# Designing a minibinder for an HTH cro/C1-type protein

The target was an HTH cro/C1-type domain-containing protein from Microbacteriaceae.

Target sequence: MQTNDSSQDGVILSIELLRIARGMTRKDLAEKLGKDQFWIGHRMNNRVMFKFHEIEAIAAAFGLTIEQFLAVPDAIPQPMQAVAS

Starting minibinder: SEEDIDKERIERLIRRRKKQMEFIRNIMELFREEYGEPLKDPGFSPAERERIKRHYRALQRLFRRLQREVEELEKLLQ

Structure prediction before any mutation:
Amino acid sequence: MQTNDSSQDGVILSIELLRIARGMTRKDLAEKLGKDQFWIGHRMNNRVMFKFHEIEAIAAAFGLTIEQFLAVPDAIPQPMQAVAS
Amino acid sequence: SEEDIDKERIERLIRRRKKQMEFIRNIMELFREEYGEPLKDPGFSPAERERIKRHYRALQRLFRRLQREVEELEKLLQ
């Protein structure tokens, strides 16, 4: 299924999970990175690939190591865990 | 049966971990495209080279951890 953009789908998913958990819009994230809504929109829509240094900056913007950011689909506590405790 | 249900859960987890391994492998390719062979490039400072190496080692650790988890899960299927 995935071709040249399988790395991009994973990065996009990590960004969506983290920003939603923190109550951030895509624009909020872009501004934290010193960018605008068009910069983030082109990347979230798979029109421009994230470069590795951009991934590093995004992880830092969320206060995460690169390892933590890339593991987000399985590392972020799910809403049901918050409810169960 | 409960054994069939547990086996299905283990198989789903194995598939998820393998997709994560594919994702990390593709991220390692992005790293390679952007940084190439940073230890041989005279334009990188020693501090930059160490940061780049740390990130690559982190990617390798994540990949190896996923690989080990798959191996352990496969043992549970016999």
């Amino acid at each position: 299924m995935q071709t040249n953009d399988s790395s991009q789908d994973g990065v996009i998913l990590s960004i969506e999970l983290l920003r939603i958990a923190r109550g951030m819009t895509r624009k909020d994230l872009a501004e934290k990175l010193g960018k605008d809504q068009f910069w983030i929109g082109h990347r979230m829509n798979n029109r421009v690939m994230f470069k590795f240094h951009e991934i590093e900056a995004i992880a830092a913007a969320f206060g995460l190591t690169i390892e933590q950011f890339l593991a987000v689909p399985d590392a972020i506590p799910q809403p049901m865990q918050a409810v169960a405790s | 049966s409960e054994e069939d249900i547990d086996k299905e859960r283990i198989e789903r987890l194995i598939r998820r971990r393998k997709k994560q391994m594919e994702f990390i492998r593709n991220i390692m390719e992005l790293f390679r495209e952007e940084y190439g062979e940073p230890l041989k490039d005279p334009g990188f400072s020693p501090a930059e080279r160490e940061r780049i190496k740390r990130h690559y080692r982190a990617l390798q650790r994540l990949f190896r951890r996923l690989q080990r988890e798959v191996e352990e899960l496969e043992k549970l299927l016999q």

All structures and effects on binding below came from computer prediction, so they are plausible estimates rather than measurements.

## Along the two helices

The first mutant had glutamine in place of Arg17 and proline in place of Glu22, and it ranked worse than the starting design. Neither original residue in the binder's first helix had held a lasting contact, yet the mutant could not be placed on the target with confidence. Proline disrupts helical hydrogen bonding and is the likelier culprit, though it was not tested alone.

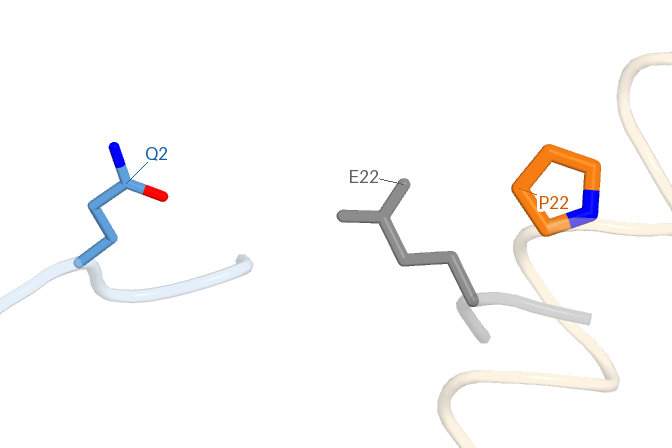
Proline in place of Glu22 near the target's Gln2, with the old side chain gray, the new one orange and target residues blue. Dashes in these pictures mark polar contacts in a single prediction; the text counts only contacts that most of the models share.

Leucine in place of Ile52, with glycine in place of Ala58, outperformed the start in silico and became the incumbent. In the second helix, Leu52 now grazed the target's Glu56, while Gly58 kept only a faint touch on its Glu67. The binder's Leu62 shifted from that glutamate to the target's Ala71, and its Tyr35 lost a hydrogen bond to the target's Glu56. These contacts did not readily explain the gain.

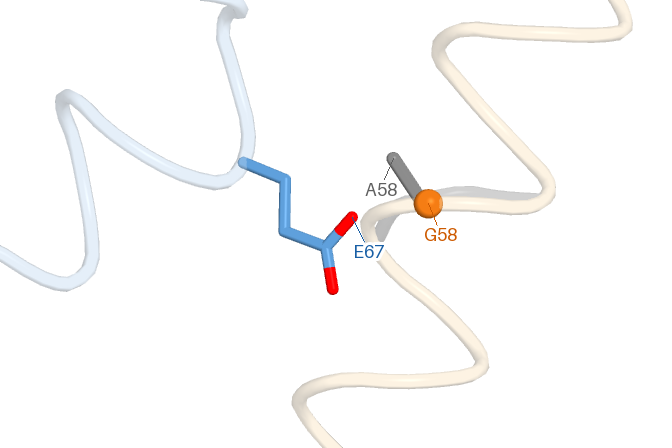
Glycine in place of Ala58 near the target's Glu67, with the old binder laid onto the new pose.

Next came valine in place of Leu30 and phenylalanine in place of Leu62, a pair predicted to impair binding. Val30 rested against the target's Lys51 and Phe52, where leucine had skimmed a broader patch. Phe62 met the target's Ala71 just as leucine had, so its bulk found no new partner.

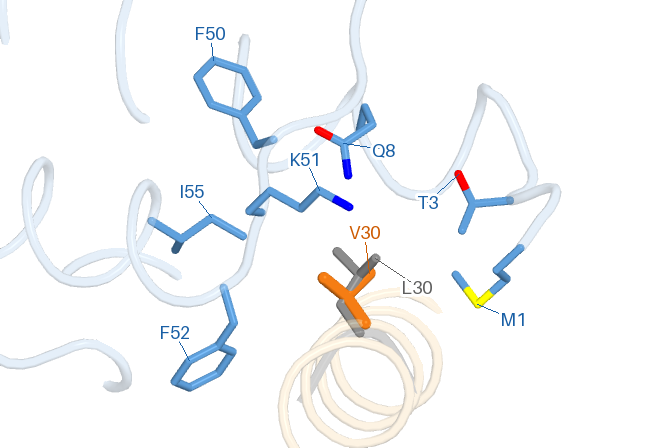
Valine in place of Leu30, with target residues including Phe50, Lys51, Phe52 and Ile55.

A mutant with glycine in place of Asn26 and valine in place of Leu62 ranked better and took over as the incumbent. Asn26 had leaned on the target's Ser7, which glycine only brushed. Val62 left the target's Ala71 for a light touch on its Glu67. Smaller residues may have let the helices settle more comfortably, though neither swap could be credited separately.

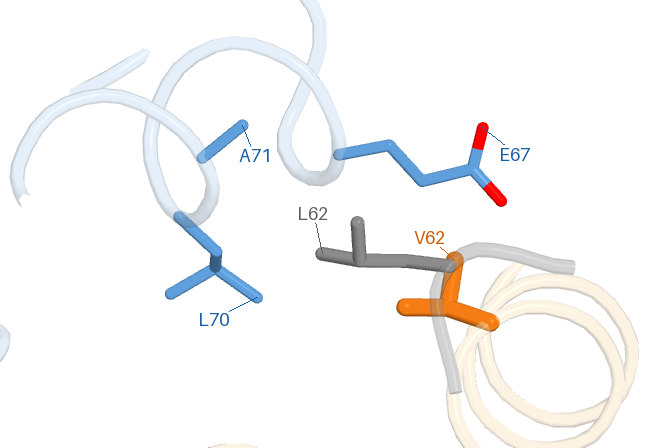
Valine in place of Leu62 beside the target's Glu67, Leu70 and Ala71.

## Around the target's Phe52 and Leu70

Tyrosine in place of Phe31, together with arginine in place of Leu52, was predicted to be very harmful. The binder's Phe31 had lain against the target's Phe52, with its Leu52 at the fringe, and the mutant had no reliable docked position. A hydroxyl and a charge may have been unwelcome around this greasy ring.

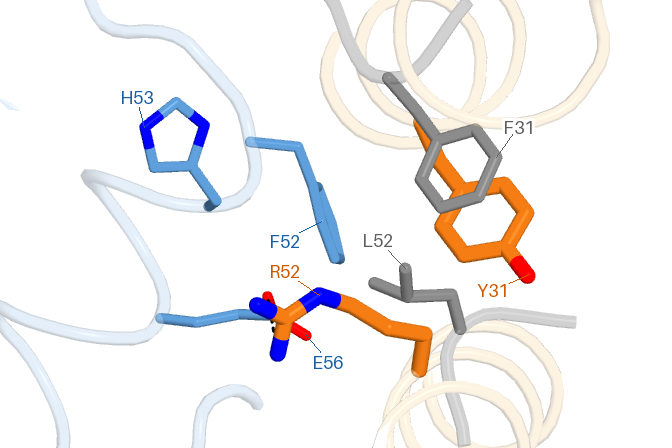
Tyrosine in place of Phe31 and arginine in place of Leu52, near the target's Phe52, His53 and Glu56.

With phenylalanine in place of Arg12 and valine in place of Ile27, the next mutant was predicted to improve binding, and both swaps were kept. Position 12 had no regular partner before or after. Val27 retained the hydrophobic contacts with the target's Phe52 and Leu70 but let go of its Ser7. The shorter side chain seemed sufficient, although either swap could have supplied the gain.

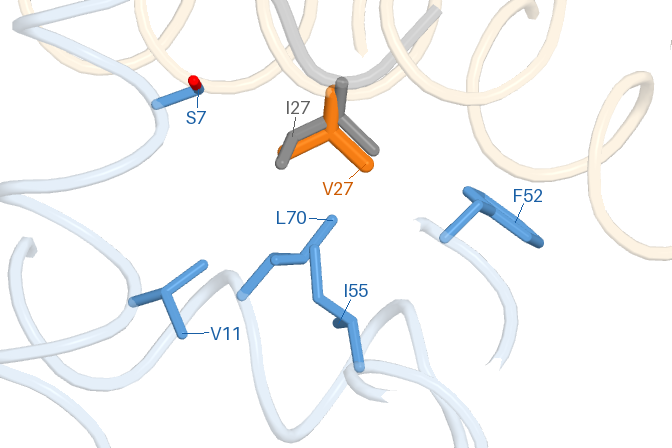
Valine in place of Ile27 among the target's Ser7, Val11, Phe52, Ile55 and Leu70.

Methionine in place of Arg16 and tryptophan in place of Phe23 underperformed badly in silico. Arg16 had formed a salt bridge with the target's Asp74, whereas methionine merely grazed its Gln78. Phe23 had nestled among the target's Ser7, Gly10, Val11, Leu70 and Pro73. The larger tryptophan shifted toward Ser6, Asp9 and Leu13, leaving Val11 and Leu70. The binder's Gln20 also lost its hydrogen bond to the target's Leu70 backbone. Both lost charge pairing and poorer ring fit were plausible causes.

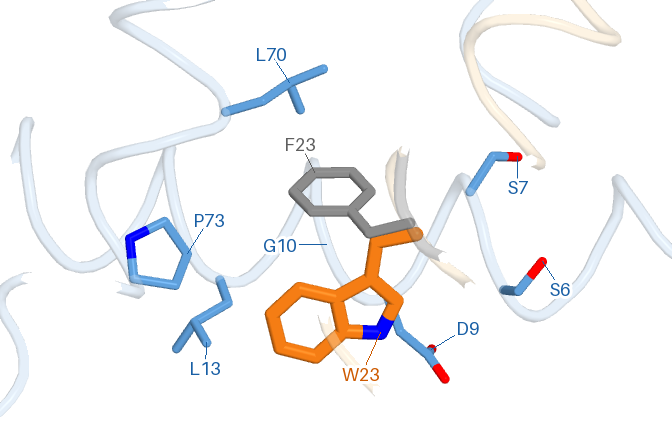
Tryptophan in place of Phe23, with target residues including Ser6, Gly10, Leu13, Leu70 and Pro73.

Another mutant carried methionine in place of Leu30 and aspartate in place of Tyr35. It ranked far worse, and no trustworthy complex emerged. Leu30 had been touching the target's Asn4, and Tyr35 its Phe52. Trading an aromatic ring for a short, charged side chain probably removed useful cover from that phenylalanine.

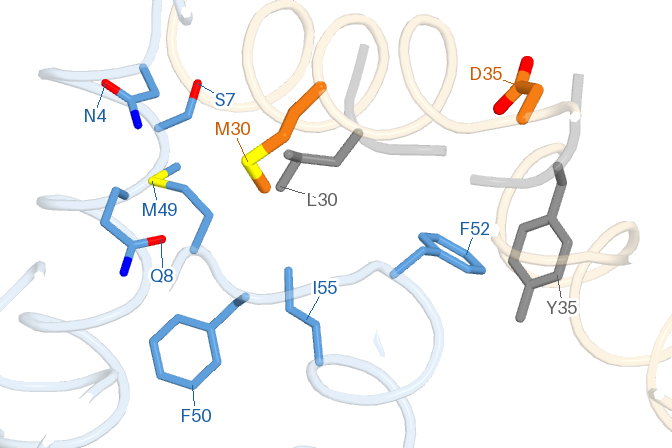
Methionine in place of Leu30 and aspartate in place of Tyr35, with target residues including Asn4, Phe50 and Phe52.

## The acidic patches and the binder's outer positions

Arginine in place of Gln20, plus isoleucine in place of Leu52, was predicted to impair binding severely. Arg20 formed a salt bridge with the target's Asp74, but the binder's Arg16 lost its own, and the glutamine's hydrogen bond to the target's Leu70 backbone disappeared. The arginines may have competed for one carboxylate. Meanwhile, the restored Ile52 lacked leucine's faint contacts with the target's Phe52 and Glu56.

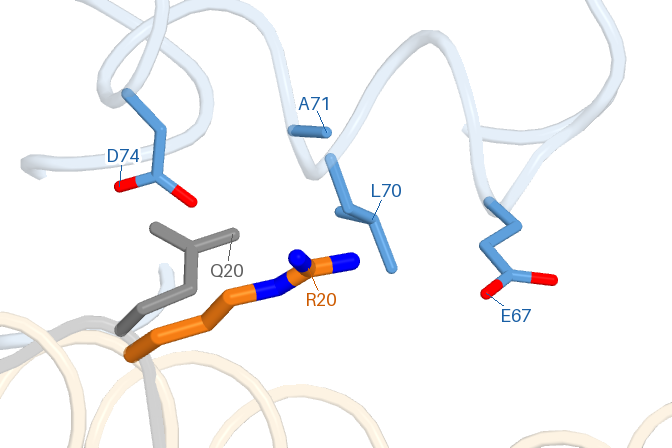
Arginine in place of Gln20 near the target's Leu70, Ala71 and Asp74.

A lone swap, aspartate in place of Glu48, outperformed the incumbent in silico and was carried forward. Neither residue consistently reached the target. The binder's His55 gained contact with the target's Phe52 while its Leu59 lost it, suggesting a small adjustment of the second helix. Any benefit was presumably indirect.

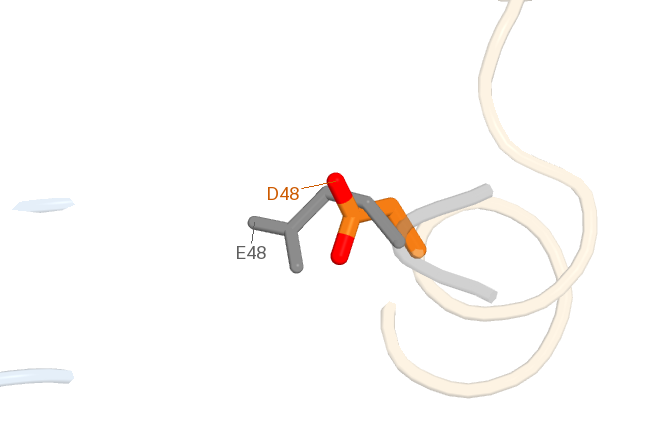
Aspartate in place of Glu48, with no target residue close enough to draw.

Threonine in place of Gln20 and methionine in place of Pro38 ranked worse. Thr20 hydrogen-bonded to the target's Asp74 instead of its Leu70 backbone, and the binder's Phe23 slid from the target's Ser7, Val11 and Leu70 toward Ser6 and Asp9. Position 38 stayed out of contact.

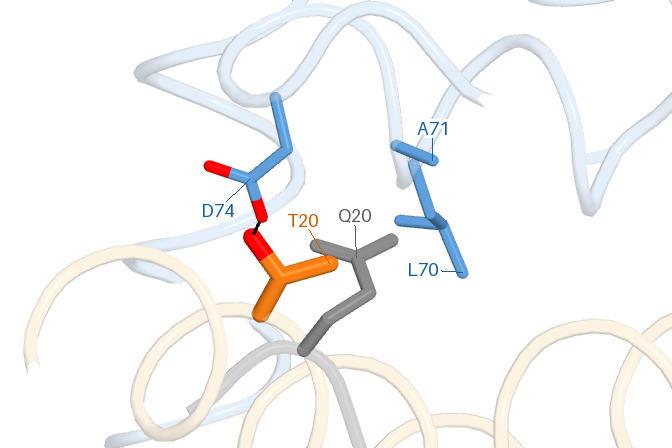
Threonine in place of Gln20 beside the target's Leu70, Ala71 and Asp74.

The mutant with serine in place of Arg9 and leucine in place of Arg51 fell far below the incumbent in silico. Position 9 had no stable contact either way, but Arg51 had made a salt bridge with the target's Glu56, which leucine could not replace. The binder's His55 also lost its packing against the target's Phe52, Glu56 and Ile66. The charge pair may have anchored this stretch of helix.

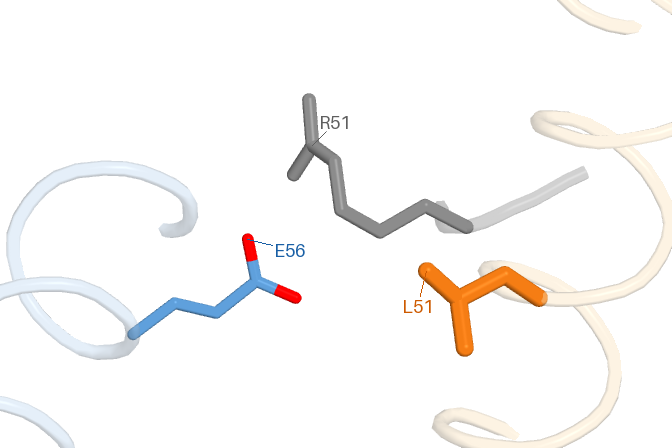
Leucine in place of Arg51 near the target's Glu56.

Threonine in place of Gln20, this time with isoleucine in place of Phe23, was predicted to be harmless but no real help, so the incumbent stayed. Thr20 touched the target's Ala71 and hydrogen-bonded to its Asp74. Ile23 held the target's Gly10 and Leu70 but covered less than the ring had. New contacts, from the binder's Val27 to the target's Ile55 and from its Leu59 to the target's Glu67, may have compensated.

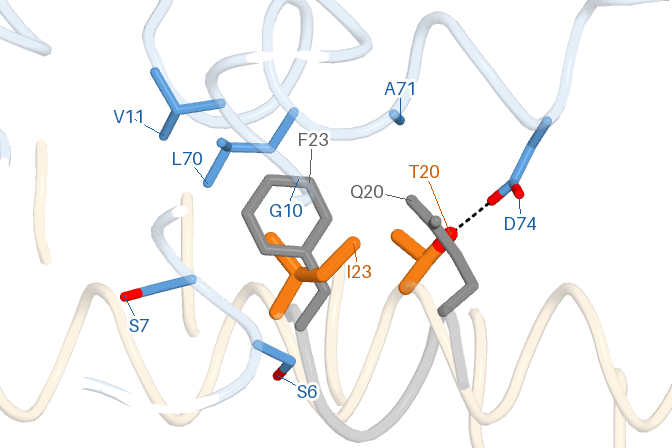
Isoleucine in place of Phe23 and threonine in place of Gln20, with target residues including Gly10, Leu70, Ala71 and Asp74.

Pairing threonine in place of Gln20 with glutamate in place of Gly36 was predicted to be harmful. Here Thr20 only skimmed the target's Leu70 and Asp74, without glutamine's hydrogen bond. Position 36 remained off the interface, though losing glycine could have constrained the binder's backbone.

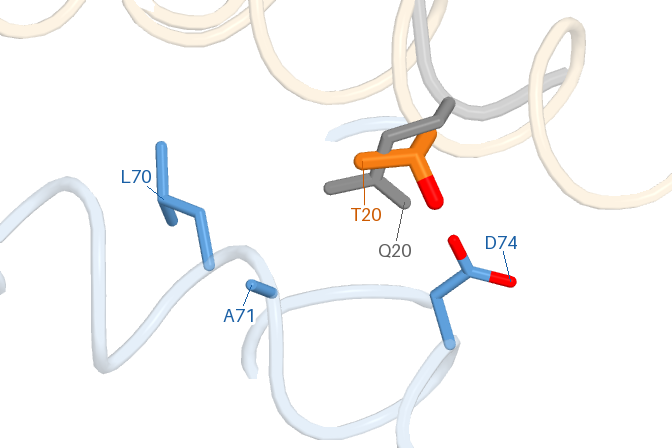
Threonine in place of Gln20, shown with the target's Leu70, Ala71 and Asp74.

Methionine in place of Pro38, now on its own, underperformed in silico. Neither residue engaged the target, and the binder's Glu34 even gained contact with the target's Phe52, so the contacts did not explain the drop. Proline may have helped shape the end of the first helix. This swap could therefore also have contributed to the earlier setback alongside Thr20.

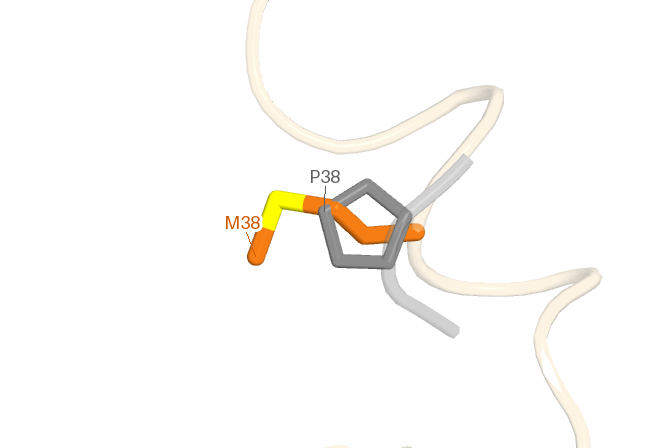
Methionine in place of Pro38, with no target residue within drawing range.

Glutamate in place of Gly43 ranked about level with the incumbent and was not adopted. This position in the binder's connecting loop made no persistent contact with either residue.

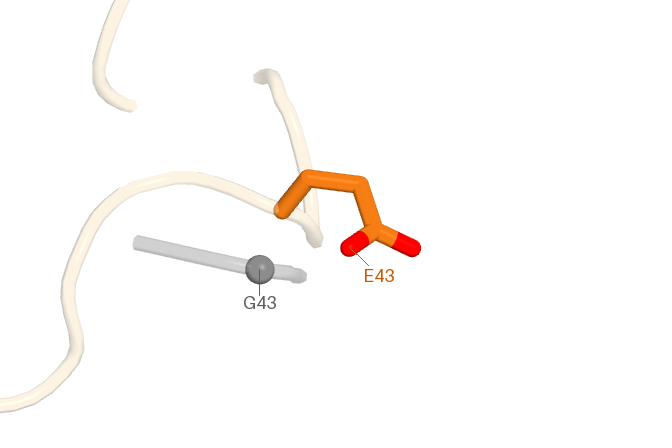
Glutamate in place of Gly43, with no target residue near enough to show.

## Facing the target's Ser7 and Glu67

Threonine in place of Gly26 and arginine in place of Gly58 ranked much worse. Thr26 hydrogen-bonded to the target's Ser7 backbone and pressed against its Gln8, while Arg58 leaned on its Glu67. However, the binder's Phe23, His55 and Val62 lost packing against the target's Ser7, Glu56 and Glu67, respectively. Filling the space left by the glycines may have pushed more useful contacts apart.

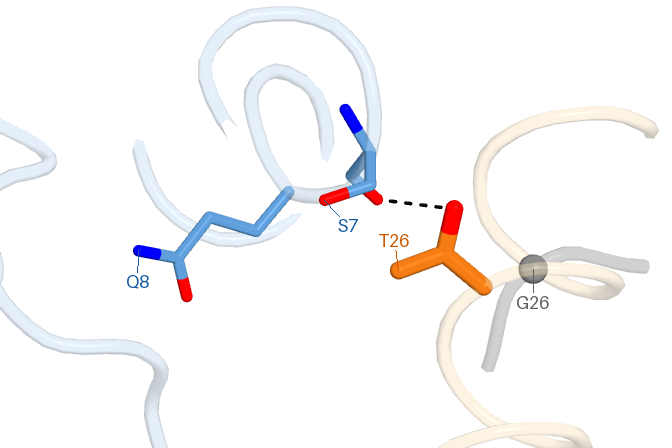
Threonine in place of Gly26 beside the target's Ser7 and Gln8.

## The whole interface

The best design was the one that gained Asp48, and it ranked far better than the start, with a confidently predicted interface. It also carried Phe12, Gly26, Val27, Leu52, Gly58 and Val62.

Final minibinder: SEEDIDKERIEFLIRRRKKQMEFIRGVMELFREEYGEPLKDPGFSPADRERLKRHYRGLQRVFRRLQREVEELEKLLQ

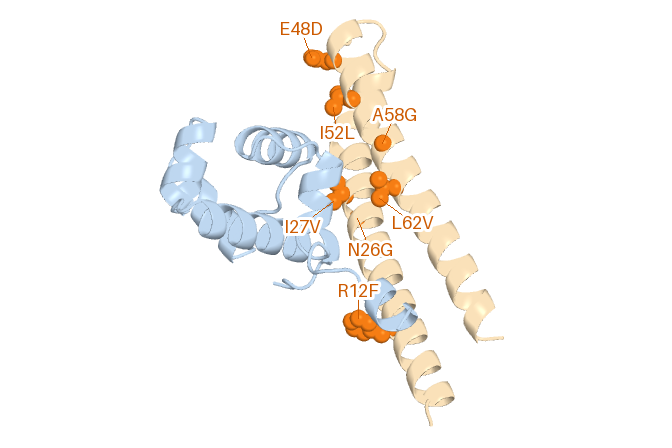
The final complex, with the target pale blue, the binder pale orange and side chains that differ from the start as orange spheres.

The predictions favored a hydrophobic center. The binder's Val27, Phe31, Tyr35, Leu52 and His55 surrounded the target's Phe52, while its Phe23 and Val27 covered the target's Leu70. Position 23 suited phenylalanine, and isoleucine was tolerated alongside Thr20.

At the edges, they favored specific polar partners: the binder's Arg16 for the target's Asp74, Gln20 for its Leu70 backbone, and Arg51 and His55 for its Glu56. The binder's Glu34, never varied, hydrogen-bonded to the target's His53. Small residues were preferred at binder positions 26, 58 and 62, as were Pro38 and Asp48 away from the contact surface.

The predictions argued against proline in the middle of the first helix, tryptophan at 23, arginine at 20, added polarity at 31, 35 or 52, and removing Arg16 or Arg51. Most of these warnings came from paired swaps, so blame for any single residue remained an inference.